Side-chain changes in an antibody Fv directed at a Paenibacillus HTH HARE-type domain

The target is an HTH HARE-type domain-containing protein from Paenibacillus, and the sequence used here may represent just one domain of it.

Target sequence: MTKVTQTQAVIEAMKQKGGYATLKELYVDVRQVEGVEWKTKTPDATIRRIVQNQKYFFKIRAGLWGLNEMKDSLPLEVIENNESNK

The binder is an antibody Fv with the starting sequence: VH: EVQLLESGGGVVQPGGSLRLSCAASGFTFDEYSMNWVRQAPGRGLEWVSAINRDGDSTYYADSVKGRFTISRDNSKNTLYLQMNSLRAEDTAVYYCAKDKYGREDSDSGRKFGYWGQGTLVTVSS VL: DIVMTQSPLSLPVTPGEPASISCRSSQSLEEDPDIQLLDWYLQKPGQSPQLLIYLADNRDSGVPDRFSGSGSGTDFTLKISRVEAEDVGVYYCMQEYNGSSTFGQGTRLEIK

The site comprises helical residues, including Gln6, Thr7, Thr46, Arg48, Arg49, Ile50 and Gln52, together with the strand residues Lys59 and Trp65 and neighboring loops, notably Asn53 to Tyr56. The starting Fv meets it mainly through CDR-H3, CDR-L1 and CDR-L2. Binder residues are labelled VH or VL and numbered sequentially along each chain, and residues without a chain label belong to the target. Every structure and effect described here is computed, not measured. Each mutant is made from the running best and compared with it.

(1) Swapped into the starting design, VH Y101L + VL D34G + VL L37I severely impairs predicted binding. Originally VH Tyr101 rests on Gln52 and VL Leu37 on Arg49, while VL Asp34 lies against Thr7 and hydrogen-bonds to Asn53 and Tyr56. The mutant has no reliable pose, so the damage cannot be traced to any one change.

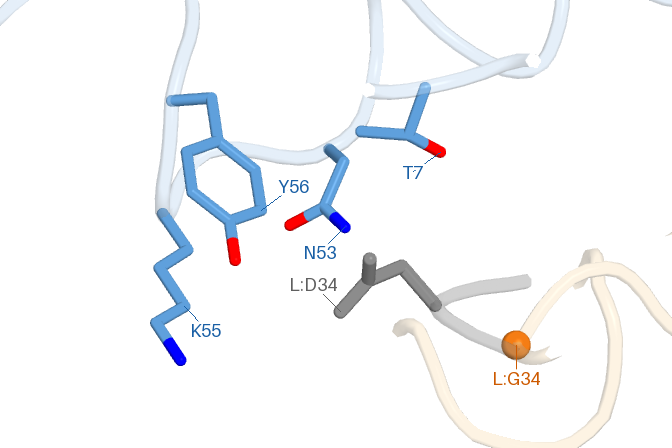
VL D34G near target Thr7, Asn53, Lys55 and Tyr56, with the old side chain gray, the new one orange and target residues blue. Each close-up shows one of several predicted models, with close polar atoms joined by dashes; the description keeps to bonds found in a majority of the models.

(2) VL P33A + VL I35F + VL R59I is predicted to be highly unfavorable. In CDR-L1, VL Pro33 contacts Thr5 and VL Ile35 contacts Ile50, while the backbone of VL Arg59 in CDR-L2 bonds to Gln54. Again no dependable pose emerges. Lost proline rigidity or crowding by phenylalanine could contribute, but neither is tested alone.

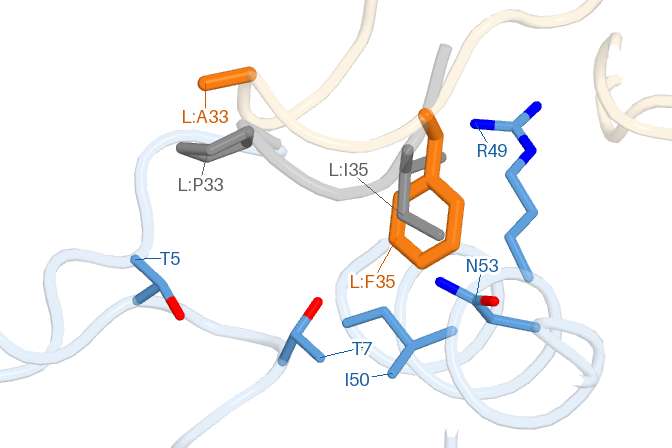
VL I35F and VL P33A with target Thr5, Thr7, Arg49, Ile50 and Asn53.

(3) With VL I35V, the binder appears in the model to bind more tightly. Valine keeps the hydrophobic contact with Ile50, and nearby VL Asp32 gains a hydrogen bond to the Thr7 backbone. The smaller side chain may let CDR-L1 settle more closely. This mutant becomes the running best.

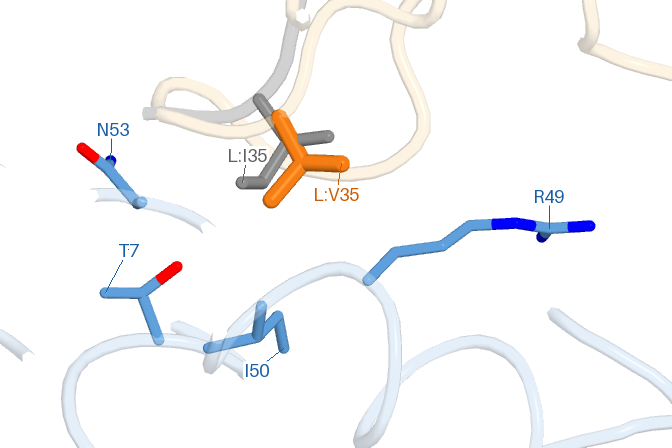
VL I35V with target Thr7, Arg49, Ile50 and Asn53.

(4) If VL L37G is introduced, binding is expected to weaken sharply. Leucine lies against Arg49, whose long side chain offers a partly nonpolar surface. Glycine gives up that contact, and VL Pro33 also loses Thr5, suggesting that the leucine helps to position the loop.

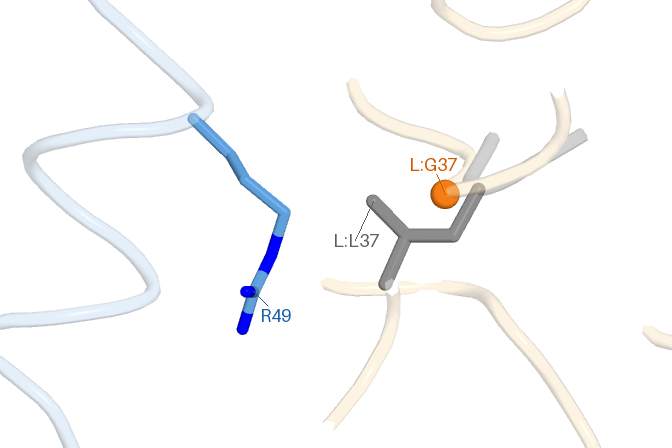
VL L37G beside target Arg49.

(5) The binder with VL N58D is predicted to underperform the running best by a wide margin. VL Asn58 in CDR-L2 hydrogen-bonds to both the backbone and side chain of Gln54. Aspartate keeps the backbone bond and gains a salt bridge to Lys55, but the side-chain bond disappears, as does the backbone bond from VL Glu31 to Gln6. The neutral amide seems to suit this spot better than an added charge.

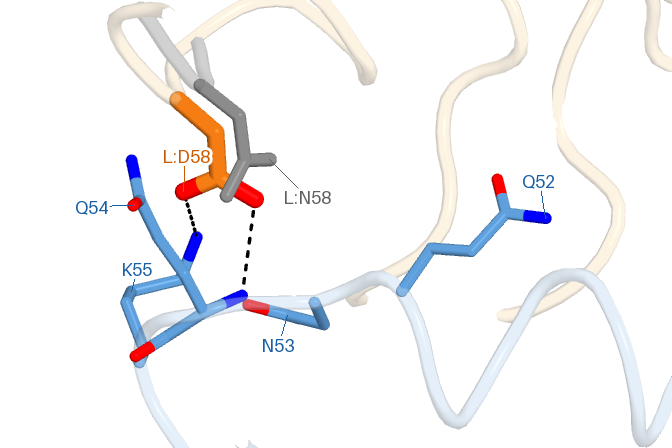
VL N58D with target Gln52, Asn53, Gln54 and Lys55.

(6) If edited by VL D32G + VL P33V + VL E96D, the binder is expected to bind far less strongly. VL Asp32 hydrogen-bonds to the backbones and side chains of Gln6 and Thr7, VL Pro33 contacts Thr5, and VL Glu96 in CDR-L3 only grazes Arg49. No reliable pose remains. Losing the aspartate, which is well suited to capping the start of a helix, is a plausible but unseparated cause.

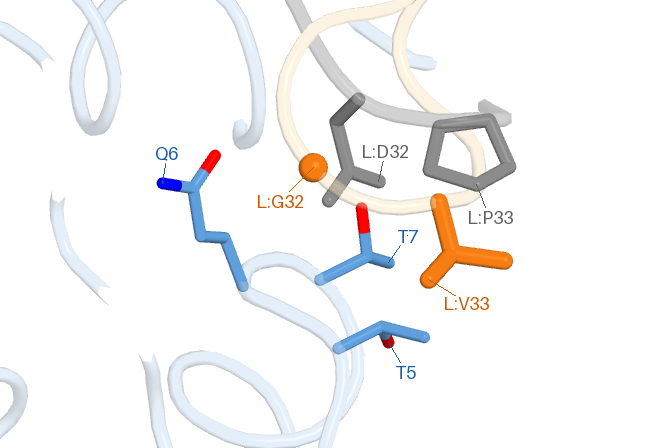
VL D32G and VL P33V with target Thr5, Gln6 and Thr7.

(7) Placed in the running best, VH S106Q + VL D57N impairs predicted binding. VH Gln106 gains a backbone hydrogen bond to Arg48, which serine scarcely reached, but neutralizing VL Asp57 removes its salt bridge to Lys55. Packing around Gln52 and Trp65 also thins, and these losses may outweigh the gain.

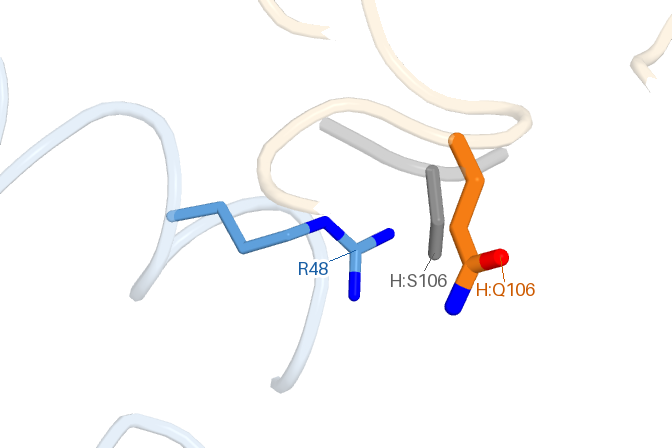
VH S106Q beside target Arg48.

(8) VH Y101T + VH S106N + VL R59F is computed to be unfavorable. The ring of VH Tyr101 covers Gln52 and Trp65, whereas threonine hardly reaches Gln52. VH Asn106 makes no lasting contact, and VL Phe59 keeps the backbone bond to Gln54. The lost aromatic surface in CDR-H3 is the most evident explanation, though it is not isolated.

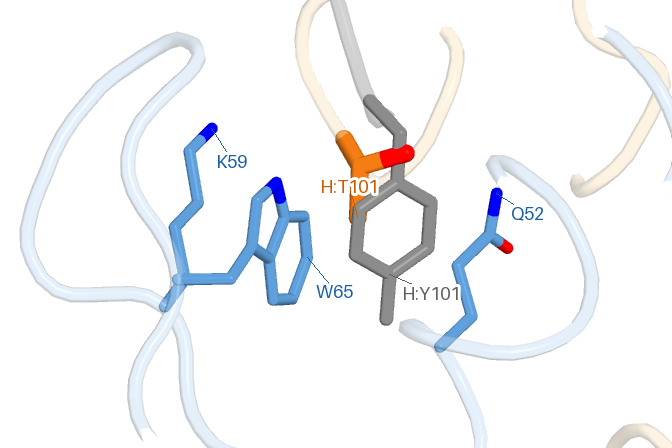
VH Y101T with target Gln52, Lys59 and Trp65.

(9) With VH Y101W + VH G102E + VH G109D + VH K111Q, the modelled binder appears to bind more tightly. VH Trp101 extends the tyrosine's packing to Lys59 and adds a hydrogen bond to Gln52. Where the glycines had no stable contact, VH Glu102 pairs with Lys59 and touches Ala62, and VH Asp109 pairs with Arg48 and Arg49. VH Gln111 still bonds to Gln52. A more acidic loop plausibly complements this basic surface, and the whole set is carried forward.

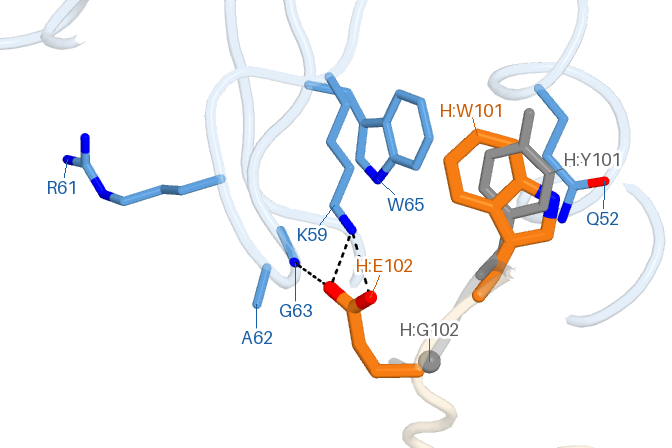
VH Y101W and VH G102E with target Gln52, Lys59, Arg61, Ala62, Gly63 and Trp65.

(10) If VH E104I + VH D105Y + VH S108F is introduced, binding is predicted to weaken. VH Asp105, although close to the like-charged Asp44, bonds to Tyr27 and forms a salt bridge with Arg48, and tyrosine retains neither interaction. The other changed positions touch the target only marginally before and after, so the new hydrophobic groups seem to offer little in return.

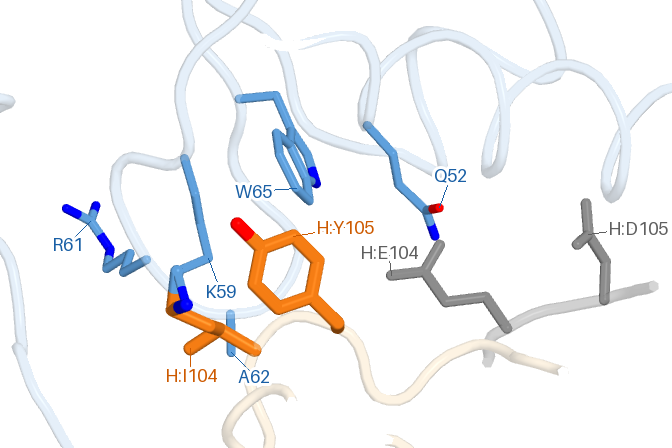
VH D105Y and VH E104I, with the old binder laid onto the new pose, near target Gln52, Lys59, Arg61, Ala62 and Trp65.

(11) The binder with VL G99Y roughly matches the running best in predicted binding. Neither residue at this CDR-L3 position makes a sustained contact with the target, and the change is not kept.

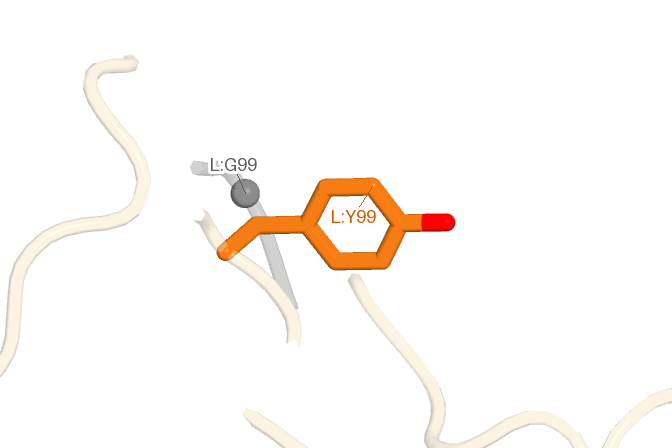
VL G99Y, with no target residue close enough to be drawn.

(12) If edited by VH S108P + VL L37I + VL N58D + VL R59Y, the binder is expected to bind much less strongly. The pose shifts: VL Ile37 only brushes Arg49, VL Asp58 no longer packs against Gln54, VL Tyr59 loses the backbone bond to it, and VL Glu31 loses contacts with Thr46 and Arg49. VH Pro108 remains peripheral. VL N58D was already harmful alone, so the cost of the others is uncertain.

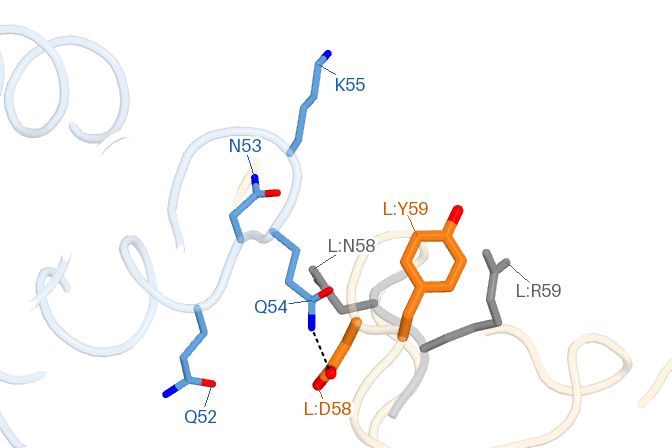
VL N58D and VL R59Y with target Gln52, Asn53, Gln54 and Lys55.

(13) Swapped into the running best, VH D105E + VH S106V + VL D34M greatly impairs predicted binding. VL Met34 still packs against Thr7 and Tyr56 but lacks the aspartate's salt bridge to Lys55 and backbone bond to Asn53. VH Glu105 keeps its charge yet loses the bonds to Tyr27 and Arg48, and VH Val106, like serine, makes no stable contact. Both charge and side-chain length may matter here.

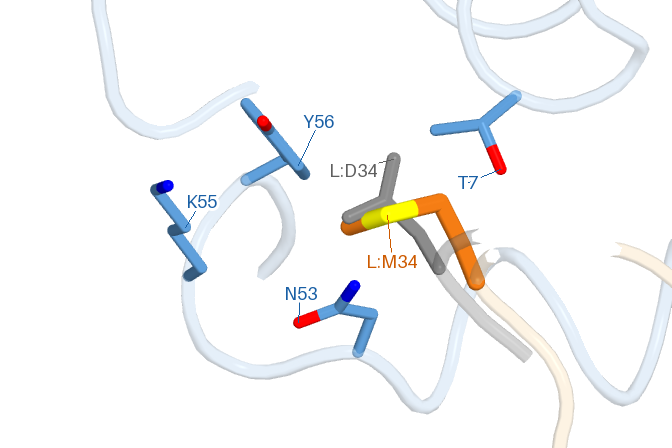
VL D34M with target Thr7, Asn53, Lys55 and Tyr56.

(14) VH S106D + VL R59G is predicted to be favorable. VH Asp106 forms a new salt bridge to Arg48, although VH Asp105 and VH Asp109 lose theirs. VL Gly59 preserves the bond to Gln54, which uses the binder's backbone. Removing an arginine near a basic target may also help, but the contributions are not separated. Both changes are carried forward.

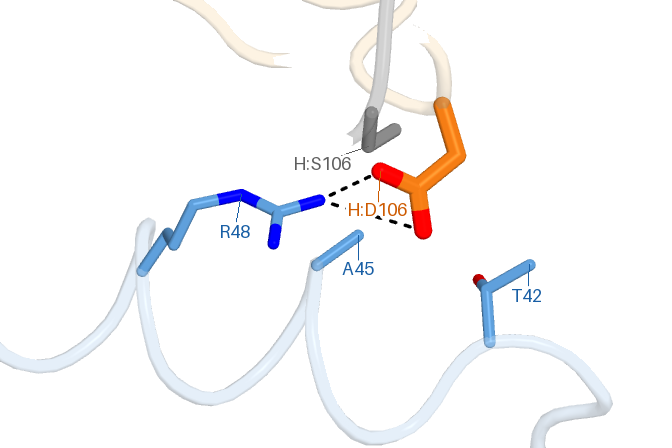
VH S106D with target Thr42, Ala45 and Arg48.

(15) With VH R53W + VH D106S + VL G99Y, the binder appears in the model to bind more tightly. Restoring VH Ser106 gives up the salt bridge to Arg48, and neither VH position 53 in CDR-H2 nor VL position 99 holds the target before or after. VH Asp105, however, gains a salt bridge to Lys59, a backbone bond to Gln52 and contact with Ala62. A rearranged CDR-H3 may explain the gain, and this mutant becomes the running best.

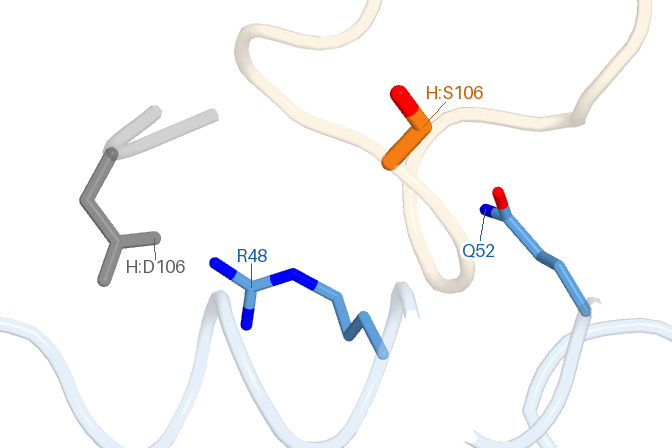
VH D106S, with the old binder laid onto the new pose, near target Arg48 and Gln52.

(16) If VL Y99G is introduced, binding is expected to stay about the same. Neither residue engages the target, which suggests that the preceding gain comes from the VH changes. The running best keeps its tyrosine.

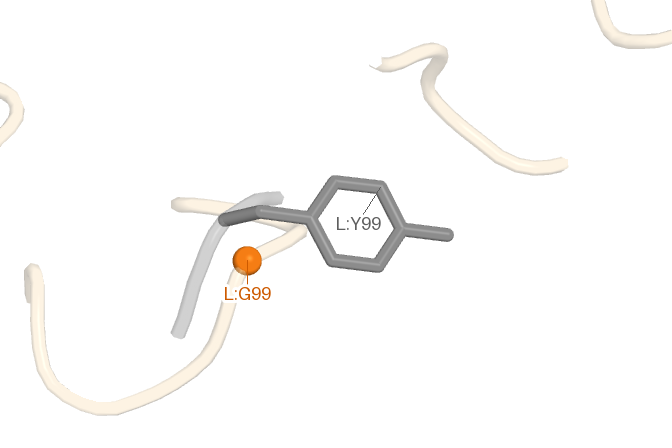
VL Y99G, with no target residue near enough to be shown.

(17) The binder with VH Y32L + VH S108N + VL E31K is predicted to fall far short of the running best. VL Glu31 bonds to Gln6 and Thr46 and forms a salt bridge with Arg49, whereas lysine makes only glancing contacts and is probably repelled by the arginine. VH Asn108 also loses the serine's hydrogen bond to Arg49, while VH position 32 stays out of contact. Charge reversal is the likeliest cause, though not an isolated one.

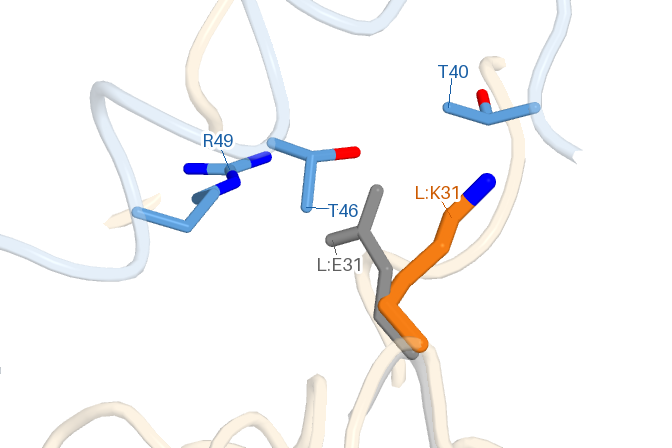
VL E31K with target Thr40, Thr46 and Arg49.

(18) If edited by VL N58L, the binder is expected to bind less strongly. Leucine packs against Asn53 and Lys55 but cannot make the asparagine's hydrogen bond to the Gln54 backbone, and framework residue VL Tyr54 also loses its bond to Gln54. As with aspartate, the result points to a preference for a neutral polar amide.

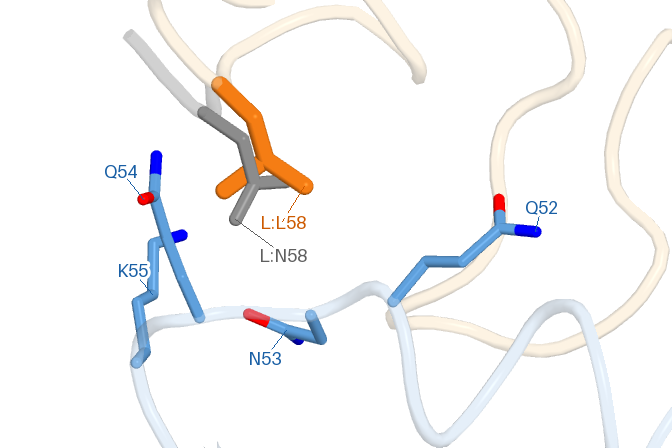
VL N58L with target Gln52, Asn53, Gln54 and Lys55.

The best design overall is mutant 15, which has a confidently modelled interface and far better predicted binding than the start. It carries VH R53W + Y101W + G102E + G109D + K111Q and VL I35V + R59G + G99Y.

Final sequence: VH: EVQLLESGGGVVQPGGSLRLSCAASGFTFDEYSMNWVRQAPGRGLEWVSAINWDGDSTYYADSVKGRFTISRDNSKNTLYLQMNSLRAEDTAVYYCAKDKWEREDSDSDRQFGYWGQGTLVTVSS VL: DIVMTQSPLSLPVTPGEPASISCRSSQSLEEDPDVQLLDWYLQKPGQSPQLLIYLADNGDSGVPDRFSGSGSGTDFTLKISRVEAEDVGVYYCMQEYNYSSTFGQGTRLEIK

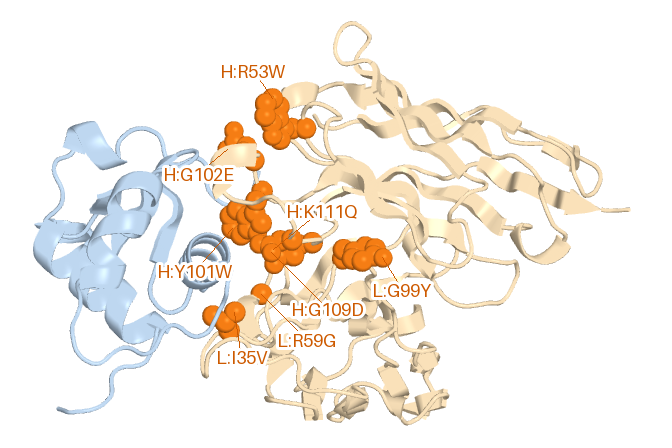
The final complex, with the target pale blue, the binder pale orange and side chains that differ from the start as orange spheres.

The predictions favor an acidic binder with a few closely fitted nonpolar groups. Single changes give the clearest evidence, supporting VL Val35 against Ile50, VL Leu37 against Arg49 and VL Asn58 at Gln54, while VL position 99 accepts either glycine or tyrosine. Combined changes suggest keeping VL Glu31 at Thr46 and Arg49, VL Asp32 at Gln6 and Thr7, and VL Asp34 at Lys55. In CDR-H3, they favor a large aromatic at VH position 101 over Gln52, Lys59 and Trp65, with carboxylates at VH positions 102 and 105 facing Lys59 and at 109 facing Arg49.

The predictions disfavor a positive charge facing Arg49, glycine at VL position 37, hydrophobic replacements for the interface aspartates, and either aspartate or leucine at VL position 58. Negative charge alone is not sufficient, since a new salt bridge can accompany a large predicted loss when existing hydrogen bonds are disturbed.